Engineer: The target is the Chamaesiphon ClpS core domain-containing protein: MSVETIEQRSTSRKLAPNYRVLLHNDDFNSMEHVVQVLMTNIPHMSETKAISVMMEAHQNEMALVIVCNQEHAEHYCDVLKSHGLTSTIEPAE

The starting nanobody, numbered sequentially, is: DVQLVESGGGLVQPGGSLRLSCAASESIAGILYMAWYRQGPGEQRELVAVIASDGTAHYADSVKGRFTISRDNAKNMVYLLMSNLRPEDTAVYYCNRLKKEPWGQGTQVTVSS

The predicted pose of the binder on its target:
């Protein structure tokens, strides 16, 4: 058993921070491709949500894709990049 | 190459309504997404609404609740019903596939008191 388990009350505020995975606007990928990549690779990503994410990135230069732990966020960011999209991560605060 | 011709624009007062039409030269039934874009003075073209082949519609936050996109695949038409218009809706409106060149001439919408 880890030391962190014993100190849960005092360390609950030190939980590993979640990360935002962001999609950035680009002019090189078709929006149909962006929607398909999101639906295929991001868990629980419906067509409606994927189109919303794509439209927000187009309108505001970036959009939130998912919030998850750092390891997963790095994975999703890498997957999006491997399909030619522009993605970054940042701490969720 | 599908040609798209926009019409229905005009001058309207704030709070007014307009219905834009987009006539396609060929069948759109096989086109997964049709869209309306707009470009205001000195601005970049922005996506306003998307409609999928099954009729499911999606909107930019700035127009949600005020604009309605629809498509009639049998008539090769796409429409944009605009309600409660605001001065910031002033733009040339374009119908297109999702970022498919070329662009038509568009139809001017001017919202001015």
């Amino acid at each position: 058993m880890s030391v962190e388990t014993i100190e849960q009350r005092s360390t609950s505020r030190k939980l590993a921070p979640n990360y935002r995975v962001l999609l950035h606007n680009d002019d090189f990928n078709s929006m149909e491709h962006v929607v398909q990549v999101l639906m295929t690779n991001i868990p629980h990503m419906s067509e409606t949500k994927a189109i919303s994410v794509m439209m927000e990135a187009h309108q505001n230069e970036m959009a939130l894709v998912i919030v998850c732990n750092q390891e997963h966020a790095e994975h999703y960011c890498d997957v999006l990049k491997s399909h030619g999209l522009t993605s970054t991560i940042e701490p969720a605060e | 190459d599908v040609q798209l011709v926009e019409s229905g624009g005009g001058l309207v007062q704030p709070g007014g309504s307009l219905r834009l039409s987009c006539a396609a030269s060929e069948s759109i039934a096989g086109i997964l997404y049709m869209a309306w874009y707009r470009q205001g003075p000195g601005e970049q073209r922005e996506l306003v609404a998307v409609i999928a082949s099954d009729g499911t519609a999606h909107y930019a936050d700035s127009v949600k609740g005020r604009f309605t996109i629809s498509r009639d695949n049998a008539k090769n038409m796409v429409y944009l019903l605009m309600s409660n218009l605001r001065p910031e809706d002033t733009a040339v409106y374009y119908c297109n596939r999702l970022k498919k060149e070329p662009w038509g001439q568009g139809t001017q919408v001017t919202v001015s008191s």

Analyst: Every structure and outcome here comes from computation rather than measurement.

Engineer: The first mutant is Y33W/L98M. In CDR1, Y33 packs against target E32 and I51 and hydrogen-bonds to E47; in CDR3, L98 rests on target M31. Does predicted affinity rise?

Analyst: No, it falls, and no reliable pose emerges. Losing the tyrosine hydroxyl may matter, but either mutation could be responsible.

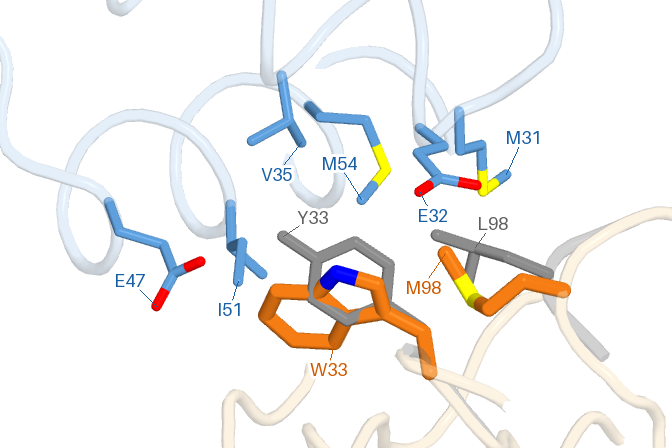
Y33W/L98M overlaid on the earlier pose near target M31, E32, E47 and I51, with old side chains gray, new ones orange and target residues blue. Each close-up shows one of several predicted models, with close polar atoms joined by dashes; the text goes by what most predictions agree on, which may be fewer bonds.

Engineer: Is modelled binding preserved with Y33H alone, replacing that same tyrosine?

Analyst: No, it's reduced, and the placement is uncertain. The shorter histidine may be unable to both cover target I51 and reach E47.

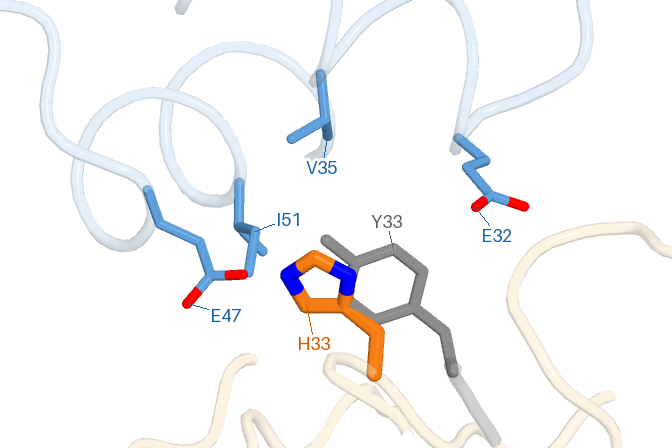
Y33H beside target E32, E47 and I51.

Engineer: A52, in CDR2, has no consistent target contact. Does A52V improve the fit?

Analyst: Yes, predicted binding improves, making this the working design. V52 only grazes target E47 and I51, but binder L98 gains packing on target M54, and K100 a hydrogen bond to the target's D27 backbone. The slightly larger side chain may settle the whole nanobody differently.

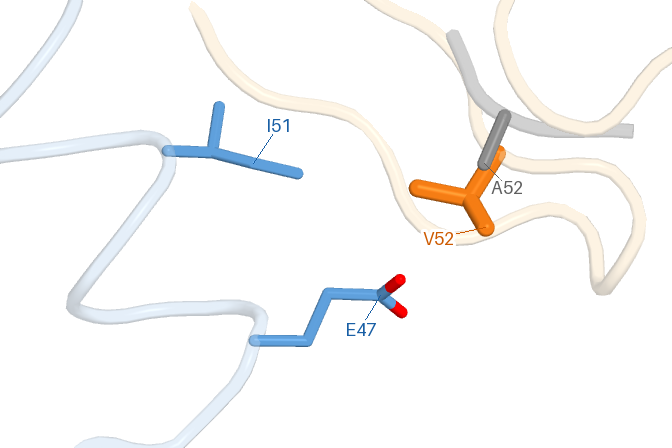
A52V beside target E47 and I51.

Engineer: V52M/Y59T changes that valine and CDR2's Y59, which brushes target M55. Is predicted affinity enhanced?

Analyst: No, it's greatly diminished, with no dependable pose. Methionine may be too long, or threonine may remove support for CDR2; the pair doesn't separate them.

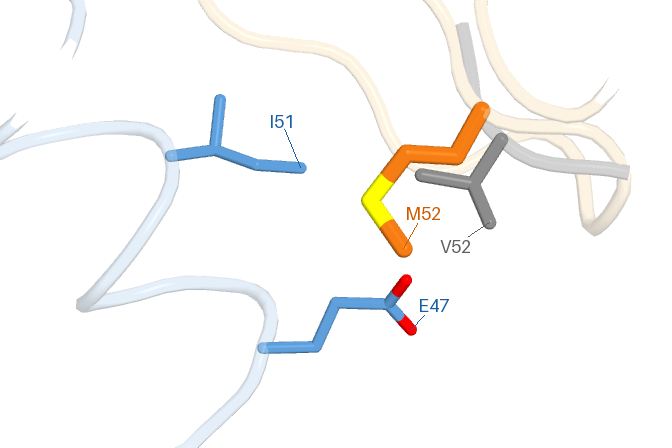
V52M near target E47 and I51.

Engineer: K100, in CDR3, hydrogen-bonds to the target's D27 backbone and packs on that loop's D27 and F28. Does binding survive K100I?

Analyst: Yes, it's essentially preserved in the prediction, and the working design keeps K100. I100 makes no lasting contact, so the lysine's interactions seem dispensable.

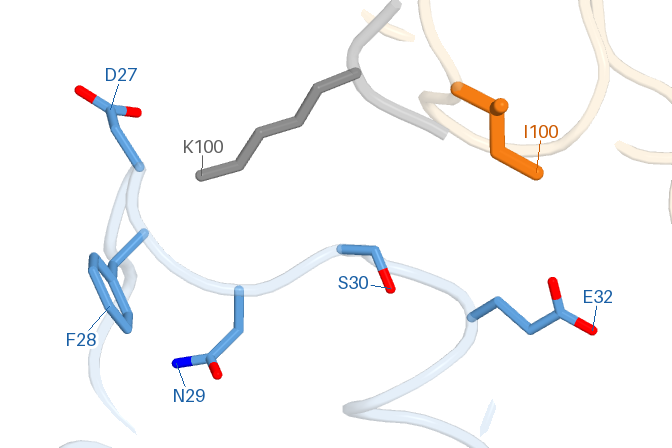
K100I by the target loop from D27 to S30.

Engineer: Next is Y33R/H58K. Y33 now packs on target E32, E47 and I51 and hydrogen-bonds to Q36 and E47. The binder's H58, in CDR2, lies against target T48 and I51. Is complementarity better?

Analyst: No, predicted binding worsens sharply, and the complex is unresolved. Both mutations trade a ring near target I51 for a flexible, charged chain, possibly costing packing.

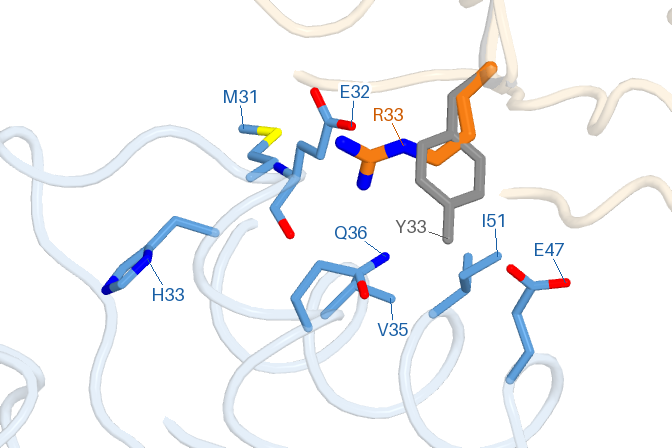
Y33R overlaid on the earlier pose near target E32, Q36, E47 and I51.

Engineer: H58K/K100P replaces that histidine and the lysine touching target D27 and F28. Does it raise expected affinity?

Analyst: No, it lowers it, leaving no trustworthy pose. Lysine may suit the T48 and I51 patch poorly, or proline may distort CDR3.

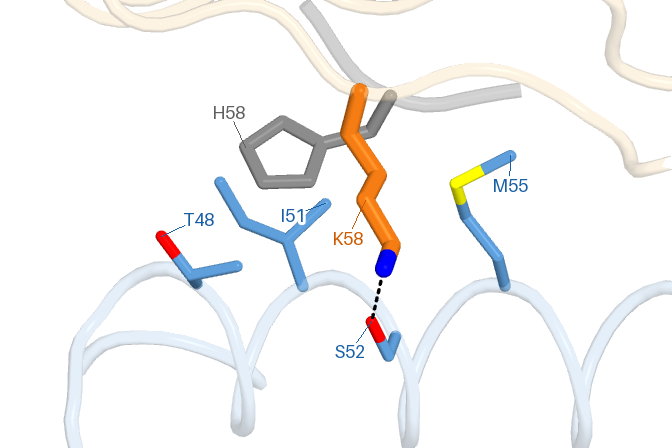
H58K near target T48, I51 and M55.

Engineer: In CDR2, V50 lightly touches target I51 and M55. L98 packs on target M31 and M54 and makes a backbone hydrogen bond with E32. Does modelled binding hold up in V50R/L98I?

Analyst: No, it's much reduced, with no clear pose. Arginine may bury a charge against hydrophobic residues, while isoleucine's branching near the backbone could disturb that hydrogen bond.

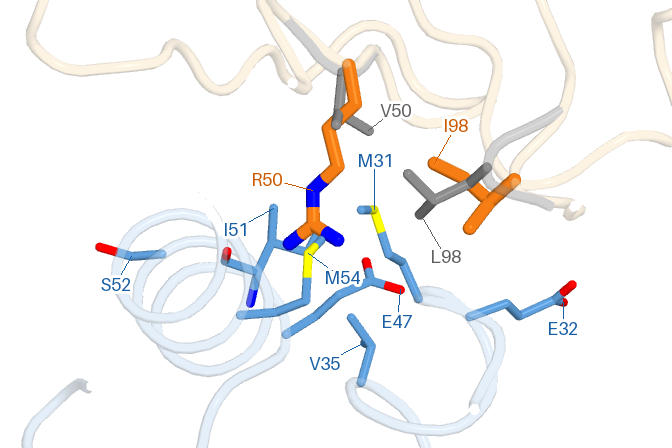
V50R/L98I overlaid on the earlier pose near target M31, E32, I51 and M54.

Engineer: Does Y33R by itself improve on the tyrosine's contacts with target E32, Q36, E47 and I51?

Analyst: No, computed binding is far worse, and the nanobody finds no convincing position. This mutation could account for the Y33R/H58K result. Nearby glutamates apparently don't compensate for losing tyrosine in this background.

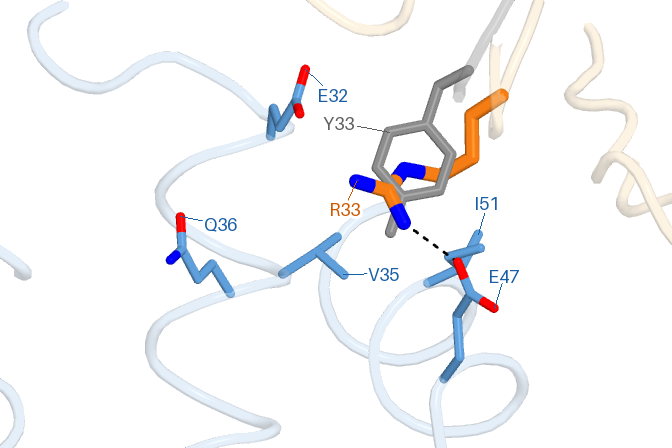
Y33R beside target E32, Q36, E47 and I51.

Engineer: V52L/L98V changes the valine grazing target E47 and I51 and the leucine on M31 and M54. Is affinity predicted to increase?

Analyst: No, it drops steeply, and the pose is unreliable. Leucine may crowd position 52, or valine may fall short of the methionines.

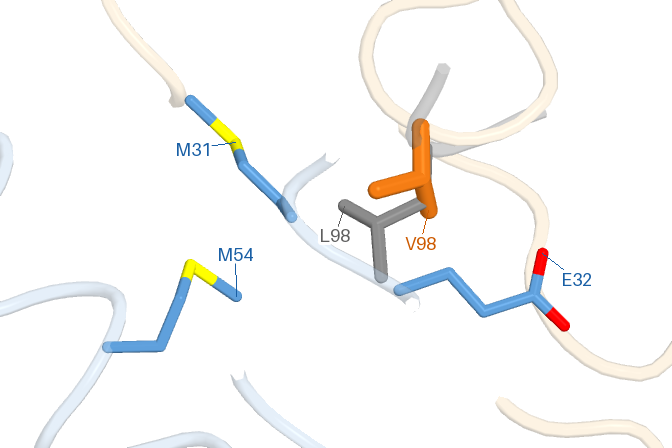
L98V overlaid on the earlier pose near target M31, E32 and M54.

Engineer: H58W/L98Y enlarges the binder residues resting on target T48 and I51 and on M31 and M54. Is predicted binding retained?

Analyst: No, much of it is lost, and no definite arrangement appears. Either larger side chain could overfill its space.

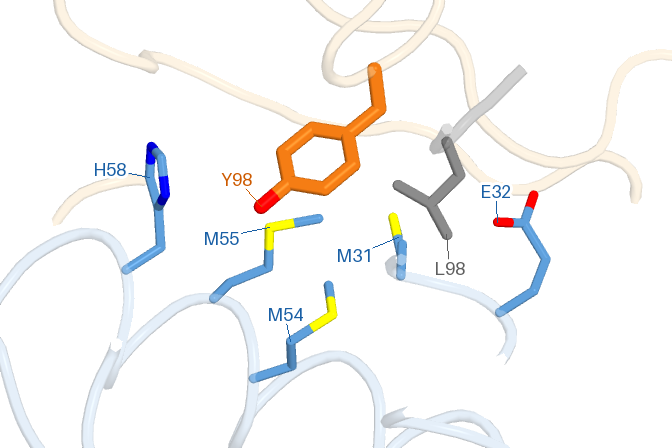
L98Y near target M31, M54 and M55.

Engineer: Does V52I improve on valine's light contact with target E47 and I51?

Analyst: No, modelled binding worsens, and the pose is doubtful. Just one extra carbon hurts, suggesting a tight size limit, consistent with the methionine and leucine mutants.

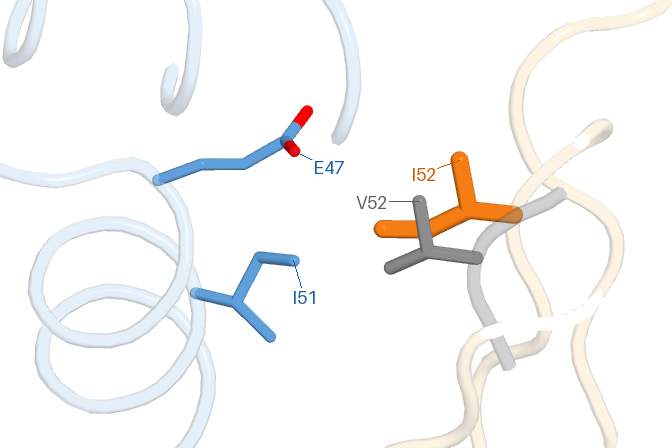
V52I beside target E47 and I51.

Engineer: L32R/Y33R changes neighbors in CDR1. L32 skims target Q36 and E47, while Y33 contacts both, plus E32 and I51. Is predicted affinity enhanced?

Analyst: Yes, greatly, and this becomes the working design. R32 forms a salt bridge with target E47. R33 forms salt bridges with target E32 and E47 and packs on V35 and I51, while binder V52 now rests against E47. Since Y33R alone is so unfavorable, the gain depends on R32. The arginines may cooperate across the acidic patch, though L32R is untested alone.

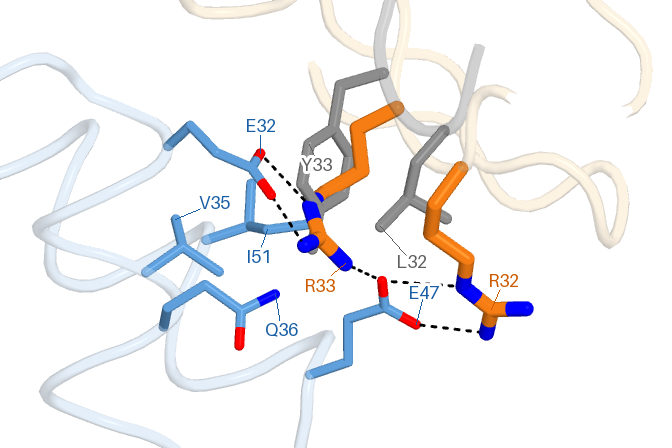
L32R/Y33R near target E32, V35, E47 and I51.

Engineer: R32Y/Y59F replaces the arginine paired with target E47 and the tyrosine brushing M55. Is binding preserved?

Analyst: No, it's predicted to fall heavily, with no credible pose. Tyrosine cannot form the salt bridge, so R33 probably loses the partner it needs, though Y59F may contribute.

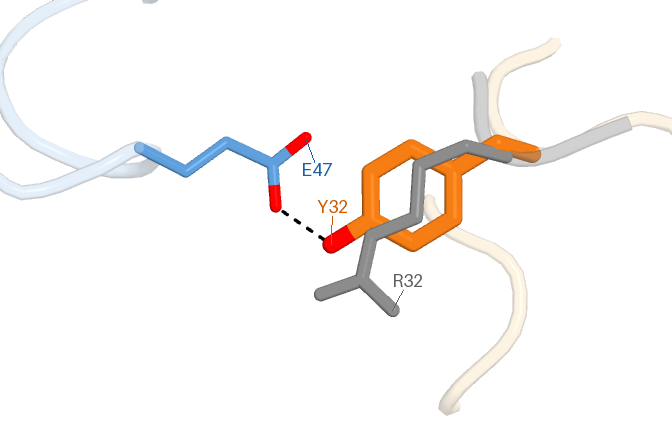
R32Y near target E47.

Engineer: Binder H58 still packs on target T48 and I51, and K100 touches target F28 and hydrogen-bonds to the D27 backbone. Does H58F/K100I improve the fit?

Analyst: Yes, predicted binding improves, and both mutations join the working design. F58 covers target T48, I51 and M55, and I100 packs on E32. Binder K99 takes over the hydrogen bond to D27 and packs on target S30 and M31, while V50 loses its packing on I51. Phenylalanine plausibly suits this largely nonpolar helix face. K100I made little difference earlier, but in another background, so the credit stays uncertain.

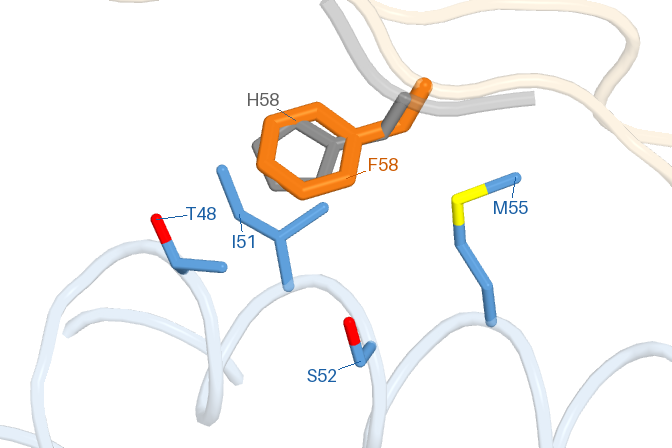
H58F beside target T48, I51 and M55.

Engineer: F58K/K99G replaces that phenylalanine and the CDR3 lysine on target D27, S30 and M31. Does expected affinity go up?

Analyst: No, it's far lower, and the complex cannot be placed reliably. The mutant may lose both aromatic packing and its hold on the loop. Every mutant with K58 fares worse, though each carries another mutation.

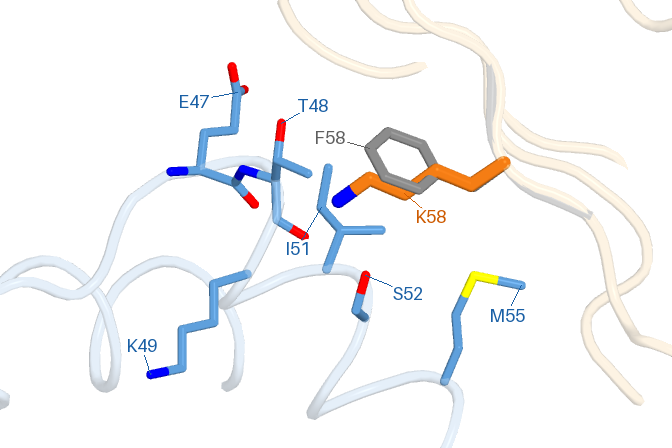
F58K overlaid on the earlier pose near target T48, I51 and M55.

Engineer: Which design is best overall?

Analyst: L32R/Y33R/A52V/H58F/K100I, with a confidently modelled interface and far better predicted binding than the start: DVQLVESGGGLVQPGGSLRLSCAASESIAGIRRMAWYRQGPGEQRELVAVIVSDGTAFYADSVKGRFTISRDNAKNMVYLLMSNLRPEDTAVYYCNRLKIEPWGQGTQVTVSS

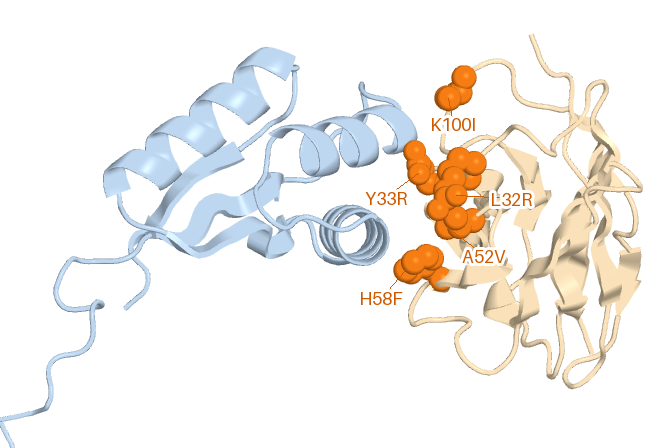
The final complex, with the target pale blue, the binder pale orange and side chains that differ from the start as orange spheres.

Engineer: What does this target want from a binder?

Analyst: The predictions favor arginines together at binder positions 32 and 33, facing target E32 and E47, with a compact valine at 52. They also favor covering the target's nonpolar helical surface: F58 on T48, I51 and M55, framework L47 on M31, M54 and M55, and framework Y37 on M31.

In CDR3, L98 packs on target M31 and E32 and hydrogen-bonds to their backbone, K99 holds the D27 loop, and position 100 accepts lysine or isoleucine. Binder L47 and D61 add backbone hydrogen bonds with target H58 and Q59, respectively.

The predictions argue against replacing Y33 without R32, or exceeding valine's size at 52. Lysine at 58 and replacements for L98 also look unfavorable, though that evidence comes only from paired mutations.